A leucine on one of the target's helices sat at the centre of this binding site, touched by both chains of an antibody Fv. The target was a DNA/RNA-binding protein with an Alba-like domain, from Fervidicoccus fontis.

Target: MSEQLAETIIVSNKDVSEYALRVIVALRNITENEVVVIKGRGDFIEKAIDVYNEVKARMGDSIKLVSVNIGTEKAGRRYFPTIEIKLTYSA

Starting Fv: VH: DVKLVESGGGLVKLGGSLKLSCAASGFSLSGDLMSWVRQTPEKRLELVATILADPGLTYHPDTMKGRFTISRDNAKNTLYLQMSSLKSEDTALYYCARFWVLGGKFSSYWGQGTTLTVSS VL: DVVMTQTPLSLPVSLGDPASISCRSSQSLVFGSSNNLLHWYLQKPGQSPKLLIYKASNRASGVPDKFSGSGSGTDFTLKISRVEAEDQGVYFCSQDKSVNITFGGGTKLEIK

This is the structural model for those sequences.
Amino acid sequence: MSEQLAETIIVSNKDVSEYALRVIVALRNITENEVVVIKGRGDFIEKAIDVYNEVKARMGDSIKLVSVNIGTEKAGRRYFPTIEIKLTYSA
Amino acid sequence: DVKLVESGGGLVKLGGSLKLSCAASGFSLSGDLMSWVRQTPEKRLELVATILADPGLTYHPDTMKGRFTISRDNAKNTLYLQMSSLKSEDTALYYCARFWVLGGKFSSYWGQGTTLTVSS
Amino acid sequence: DVVMTQTPLSLPVSLGDPASISCRSSQSLVFGSSNNLLHWYLQKPGQSPKLLIYKASNRASGVPDKFSGSGSGTDFTLKISRVEAEDQGVYFCSQDKSVNITFGGGTKLEIK
């Protein structure tokens, strides 16, 4: 599977609605074989899921959930859990 | 044809409120990303607010938050901008604009604009 | 926020001469593998902005081929091969890679 990353939206302190809008706009600009990633780290993991749910609620069957990757990321001397939610446009 | 007609501008004193309207025809607001963009007297263009479709997702730049609210009425195919706590720097020509991508092609359409003047 | 810096601010040009306008963004406008989410508008006197070039190099519908766009990443150029009186107005670059769409300061093109 030859997937190319178009953009990663890193969820932090902005509103869920703003991140959802960023994701939807990105999805409208992708080409075939491109994906958009919603990423959350630490305290922002729940919010990353909220962003995905908001995007899914608005776009429904127009998007495809490609994968969800759970992991750990080092930032400075600390380790944080992460989530990466990969989406594409399913026309 | 796409047509956007702004209205509701005028003279308002500092701290006042005003609601702008944008009547759309030739397309349905329910599926589209719509924005208010203003042009200052110095001719600079600034995004004021954006709304996406049903149900509306909205975005306001940090400088506009709390004072300006974008909304729409799908039955009237009309976009609104509610403005409050107006400041002198809000004096501008306010455009309603549609931005969309179809088949990889980006397009935009801007109305004629409506002028807001904020006086002391 | 993505800051758009446009030069020159004023561009007097003799009729029939070429013109060139520069736009620089504070962040890369690359989206996906090769697209640049940078657009050019012309605002003629007394009119609203009209799209000329989208995604750095694509002419909008009905735009003559004397207008061409180039550049990638953070540096972009709009060229006009032969300036005519109808090309006068203010040219803006704009990015919509971020939700906070931002615009360059504009370039006023005038026949001298």

Every structure and outcome here is a computed view of the interface, and none was measured at the bench. Antibody residues are marked HC (heavy chain) or LC (light chain) and numbered sequentially along each chain. Unmarked residues, such as that central Leu21, belong to the target. Each mutant was made from, and compared with, the best design so far, called the parent.

The first mutant was HC V101I + LC S98D. HC Val101 in CDR-H3 grazed Arg28 and Asn29, while LC Ser98 in CDR-L3 had no steady contact. Predicted affinity increased, and this became the parent. The larger isoleucine packed against Asn29 and the aspartate formed a salt bridge with Arg22, so either could have helped.

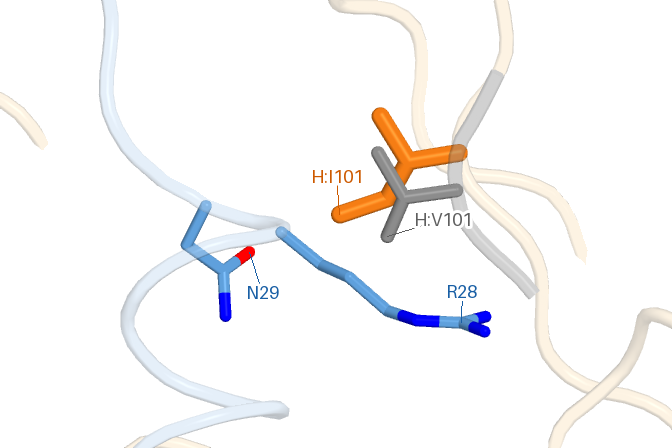
HC V101I beside Arg28 and Asn29, with the old side chain gray, the new one orange and target residues blue. Only one of the repeated predictions is pictured each time, with dashes for its possible hydrogen bonds; the text follows the consensus of the predictions, so the two can differ.

HC L57H + T58V changed CDR-H2, where HC Leu57 lay against Ser17, Ala20, Leu21 and Arg58, and HC Thr58 brushed Leu21. The mutant scored far below the parent. Histidine hydrogen-bonded to Glu54 but gave up the leucine's packing, probably a poor trade on this partly nonpolar patch. The valine made no lasting contact.

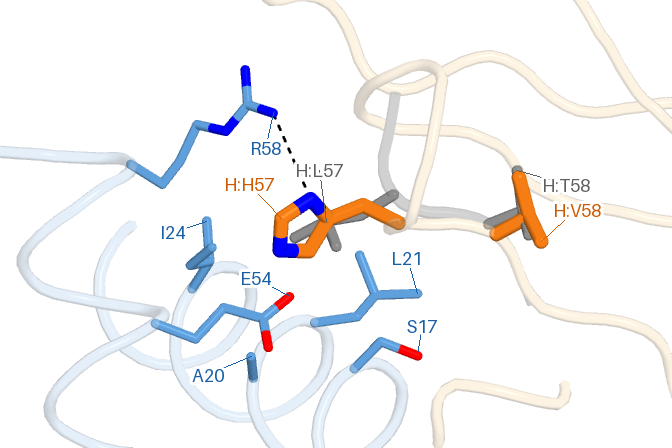
HC L57H + T58V with Ala20, Leu21, Glu54 and Arg58.

HC L52K + L57F replaced the same leucine along with HC Leu52, which rested on Ile24. This was a much poorer predicted binder. Phenylalanine packed on Ala20, Leu21, Ile24 and Arg58, but lysine found no partner and HC Ile101 left Asn29. A charge may be unwelcome beside Ile24, or the ring may have been too bulky.

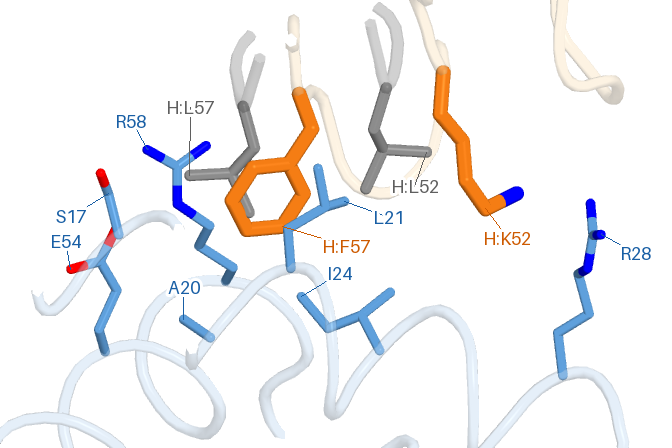
HC L52K + L57F with Ala20, Leu21, Ile24 and Arg58.

In HC L33I + Y59R, the outgoing residues were HC Leu33 of CDR-H1, packed on Val25, and HC Tyr59 of CDR-H2, packed on Glu18. The pair came out far behind in the prediction. Arginine might seem a natural partner for glutamate, but the complex could not be placed reliably, leaving no contacts to explain the loss.

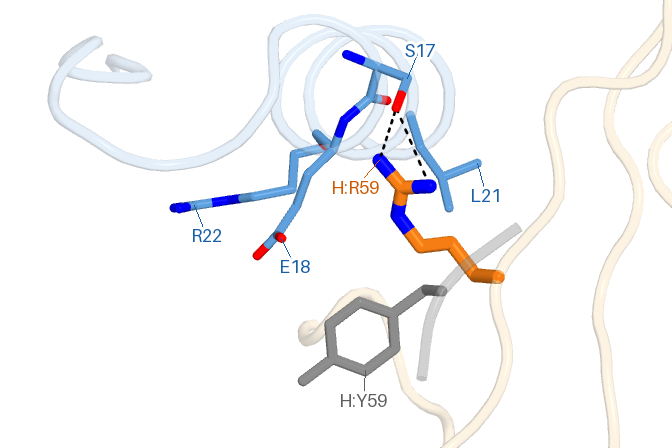
HC Y59R near Glu18, Leu21 and Arg22.

HC Y59Q + LC N35L swapped that tyrosine and LC Asn35, a CDR-L1 residue just within reach of Thr31. Predicted affinity decreased sharply. Glutamine only skimmed Leu21, the new leucine only skimmed Asn29, and heavy-chain packing on Leu21, Asn29 and Arg58 loosened. The tyrosine ring may have helped seat its neighbours.

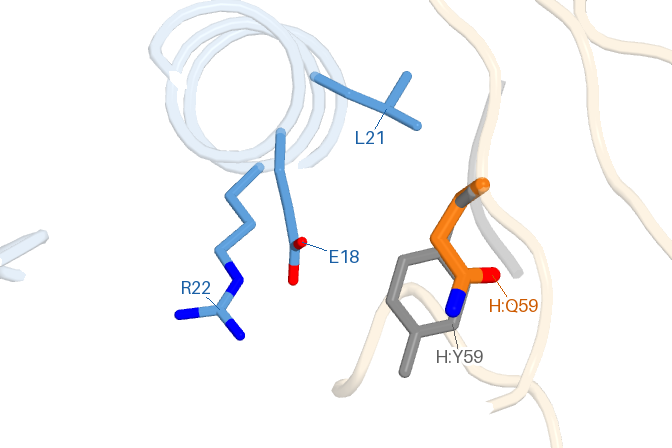
HC Y59Q near Glu18, Leu21 and Arg22.

Next came LC F31H + L37Q in CDR-L1. LC Phe31 nestled among Ala6, Glu7, Ala26, Asn29 and Ile30, and LC Leu37 lightly touched Asn29. The mutant fell well below the parent in the prediction. Histidine hydrogen-bonded to the Ala26 backbone but lost Ile30, while glutamine stayed marginal. A smaller, polar ring probably filled this pocket less well.

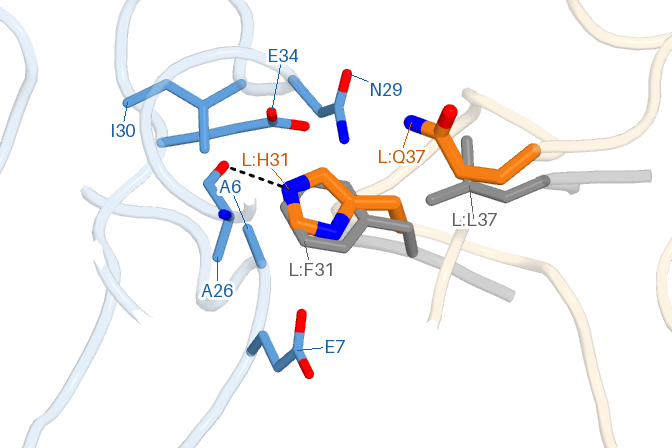
LC F31H + L37Q with Ala6, Ala26, Asn29 and Ile30.

LC F31H + S33K paired the same pocket change with one at LC Ser33, which had a backbone hydrogen bond with Glu34. Predicted affinity decreased. Lysine kept that bond and reached Gln4, histidine bonded to Glu7 and Ala26, and LC Asn35 bonded to Asn29. The added hydrogen bonds apparently did not make up for the phenylalanine's packing, with Ile30 again lost.

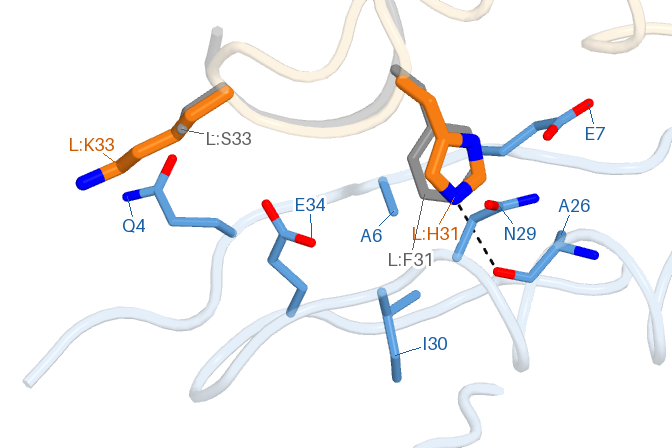
LC F31H + S33K with Gln4, Glu7, Ala26, Ile30 and Glu34.

HC P55A + W100E altered HC Pro55, which packed on Arg58 and shared a backbone hydrogen bond with it, and HC Trp100, which had no stable contact. The mutant came out ahead in the prediction and became the parent. Alanine preserved both Arg58 interactions, and glutamate sat at the fringe of Arg28. HC Phe99 gained a backbone hydrogen bond with Arg28, and HC Ile101 shifted there from Asn29. CDR-H3 may have settled better around that arginine, though neither change was tested alone.

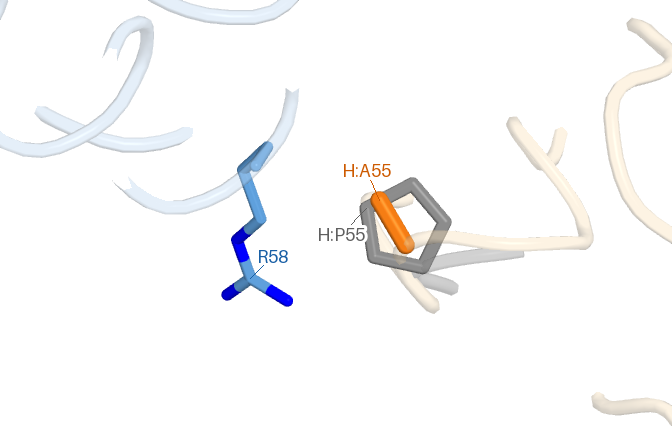
HC P55A beside Arg58.

LC F31Y + S33N returned to the pocket phenylalanine and the serine bonded to Glu34. It was a far poorer predicted binder. Tyrosine kept the pocket contacts and hydrogen-bonded to Glu7 and Ala26, and asparagine added a bond to Gln4. However, HC Ile101 came off Arg28 and LC Leu37 off Asn29, so making room for the hydroxyl may have displaced the Fv.

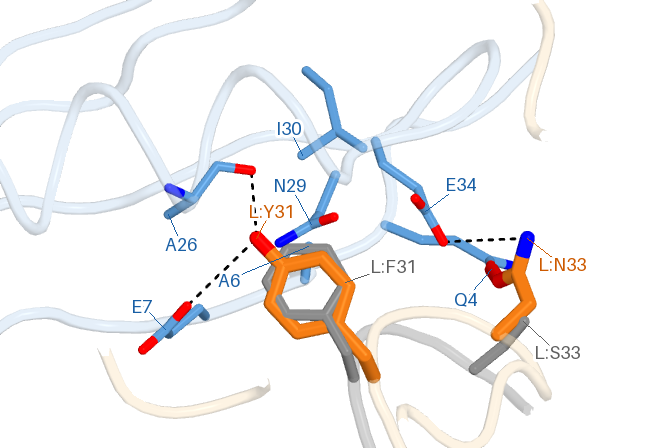
LC F31Y + S33N with Gln4, Glu7, Ala26 and Glu34.

LC F31I + D98E changed the pocket residue together with the aspartate that paired with Arg22. This mutant scored below the parent. Isoleucine touched the same residues as phenylalanine, but the longer glutamate lost the salt bridge, and other contacts reshuffled, including a new one between HC Asp32 and Arg28. The acid's reach may matter as much as its charge, or the pocket may prefer a ring.

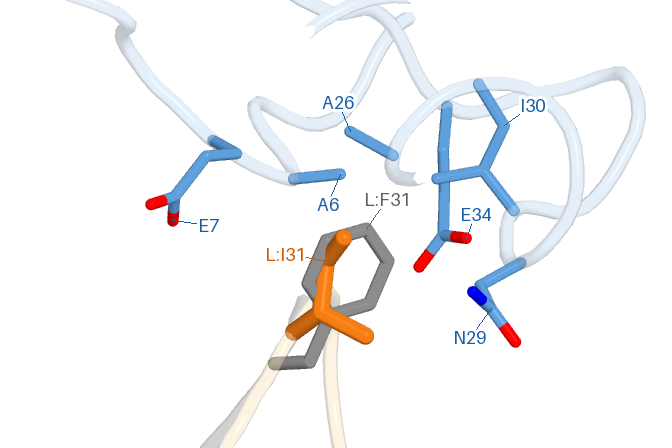
LC F31I among Ala6, Glu7, Ala26, Asn29 and Ile30.

HC G104T + LC S33K combined a CDR-H3 glycine that had no steady contact with the serine beside Glu34. Predicted affinity rose, and both changes were carried forward. Threonine brushed Thr31, and lysine retained the backbone bond. Elsewhere, HC Gly103 bonded backbone to backbone with Arg28 as HC Phe99 let go, while HC Ile101 and LC Lys55 engaged Asn29. The benefit was plausibly indirect, through a closer fit on this end of the helix.

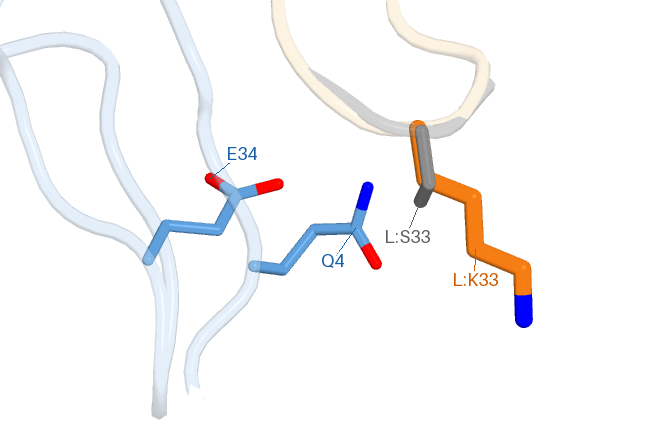
LC S33K with Gln4 and Glu34.

HC L57Q + LC F31Y replaced the leucine spanning Ser17, Ala20, Leu21, Glu54 and Arg58, and the phenylalanine in the Ala26 pocket. The mutant scored far lower than its parent. The Fv adopted a different pose, with glutamine on Arg22 and tyrosine against Glu54, Ala57 and Arg58. Making both nonpolar anchors more polar probably undermined the original fit.

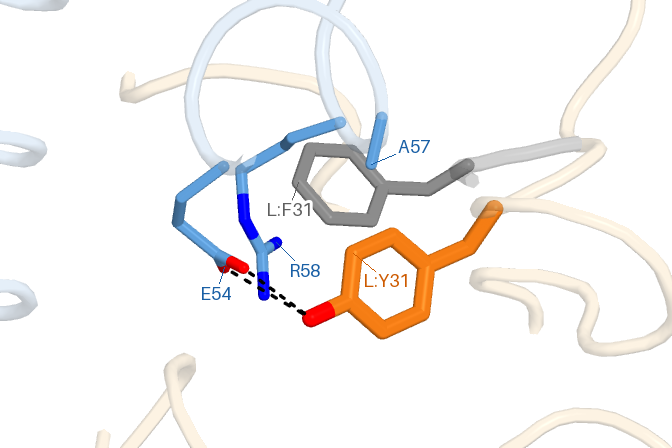
LC F31Y near Glu54, Ala57 and Arg58, with the parent laid onto the new pose.

HC Y59K + LC K55L exchanged the tyrosine on Glu18 and the CDR-L2 lysine hydrogen-bonded to Asn29. Predicted affinity dropped steeply. No trustworthy pose emerged, so the cause is uncertain, though a positive charge in the tyrosine's place had again accompanied a large loss.

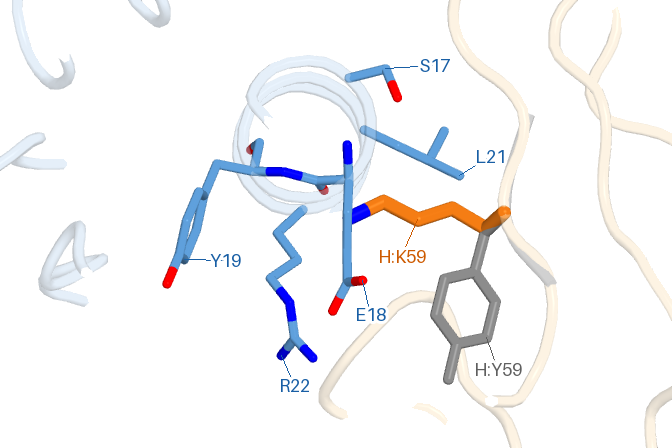
HC Y59K near Glu18 and Leu21, with the mutant laid onto the parent's pose.

In HC L102G + LC L37K, the heavy-chain leucine had only grazed Arg28, while the light-chain one packed on Asn29. The prediction came out about level, and the parent stayed. Glycine remained peripheral. The new lysine hydrogen-bonded to Asn29 as LC Lys55 and HC Ile101 lost their hold on it, suggesting an exchange of contacts with no net gain.

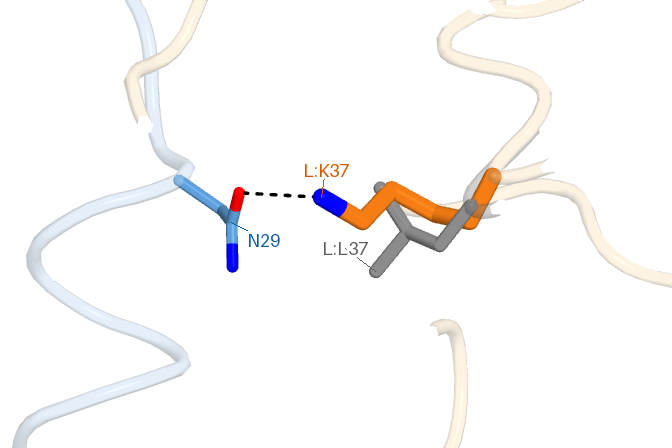
LC L37K beside Asn29.

HC S28N + L102G joined that same CDR-H3 change to one at HC Ser28, a CDR-H1 residue with no regular target contact. Predicted affinity was essentially unchanged, and the parent was kept. Asparagine found no partner and glycine only skimmed Arg28 and Asn29. Some packing on Asn29 and Leu21 slipped, but both changed positions seemed to contribute little.

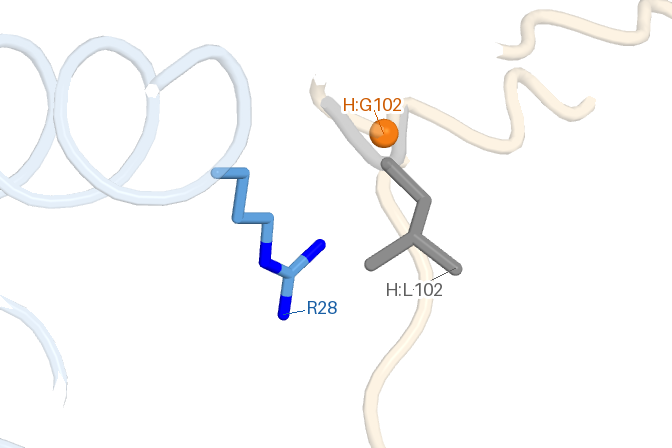
HC L102G beside Arg28.

HC L52S + LC F31Y changed the leucine resting on Leu21 and Ile24, along with the pocket phenylalanine. The pair finished far behind in the prediction. Serine hardly reached Leu21, and tyrosine hydrogen-bonded to the backbones of Ala26 and Ile30. HC Asp54 gained a salt bridge with Arg58, but HC Leu33 left Val25 and HC Gly103 left Arg28. Once more, polar gains seemed unable to repay lost packing.

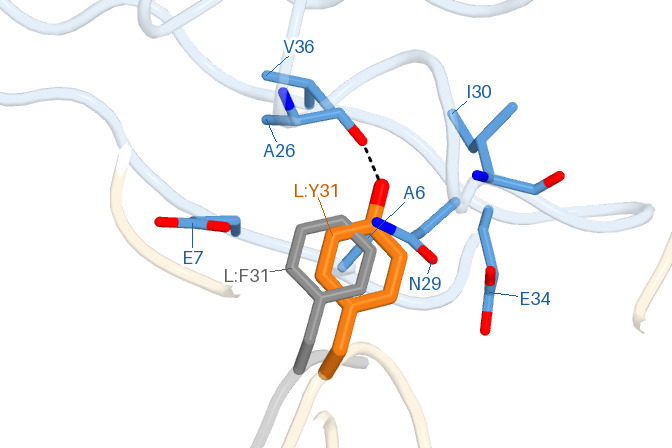
LC F31Y with Glu7, Ala26, Asn29 and Ile30.

LC F31G + G32W moved the aromatic ring one position along, replacing the pocket phenylalanine and a glycine bonded backbone to backbone with Ala6. Predicted affinity decreased greatly. Tryptophan packed on Ala6 and Asn29, but the backbone bond vanished, CDR-H3 lost contacts with Arg28, and LC Asp98 ended up near the like-charged Glu18. The ring evidently could not serve the pocket from next door.

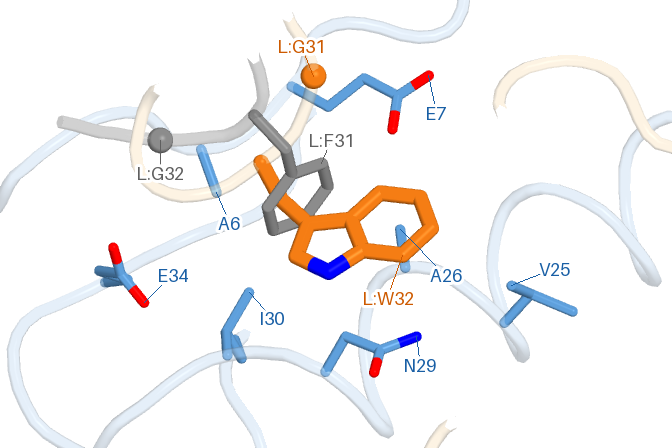
LC F31G + G32W with Ala6, Ala26, Asn29 and Ile30.

The best design overall carried HC P55A + W100E + V101I + G104T and LC S33K + S98D. It was a far better predicted binder than the starting Fv, with a confidently modelled interface.

Final Fv: VH: DVKLVESGGGLVKLGGSLKLSCAASGFSLSGDLMSWVRQTPEKRLELVATILADAGLTYHPDTMKGRFTISRDNAKNTLYLQMSSLKSEDTALYYCARFEILGTKFSSYWGQGTTLTVSS VL: DVVMTQTPLSLPVSLGDPASISCRSSQSLVFGKSNNLLHWYLQKPGQSPKLLIYKASNRASGVPDKFSGSGSGTDFTLKISRVEAEDQGVYFCSQDKDVNITFGGGTKLEIK

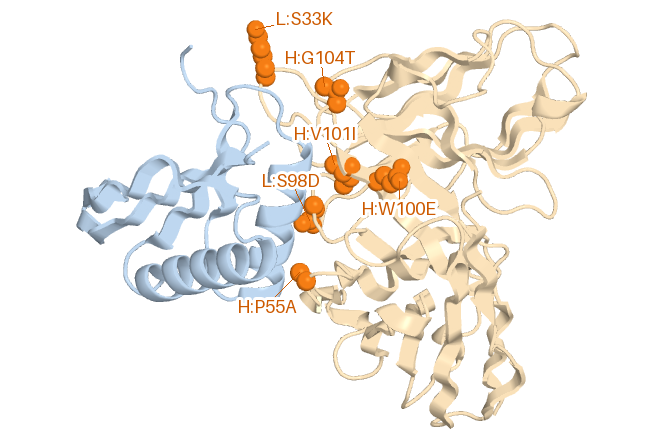
The final complex, with the target pale blue, the Fv pale orange and the changed side chains as orange spheres.

The predictions favored keeping the existing anchors: phenylalanine at LC 31 in the pocket by Ala26 and Ile30, leucines at HC 52 and 57 around Leu21, and tyrosine at HC 59 on Glu18. Every mutant that replaced one of these fell behind, although each also carried a second change.

Around those anchors, the predictions favored a short acid at LC 98 facing Arg22, isoleucine at HC 101 against Arg28 and Asn29, and preserved backbone hydrogen bonds with Ala6, Arg28, Glu34 and Arg58. Peripheral positions such as HC 28 and 102 tolerated change. They argued against putting a positive charge at HC 59 just because Glu18 is nearby, and against trading well-fitted nonpolar packing for extra hydrogen bonds.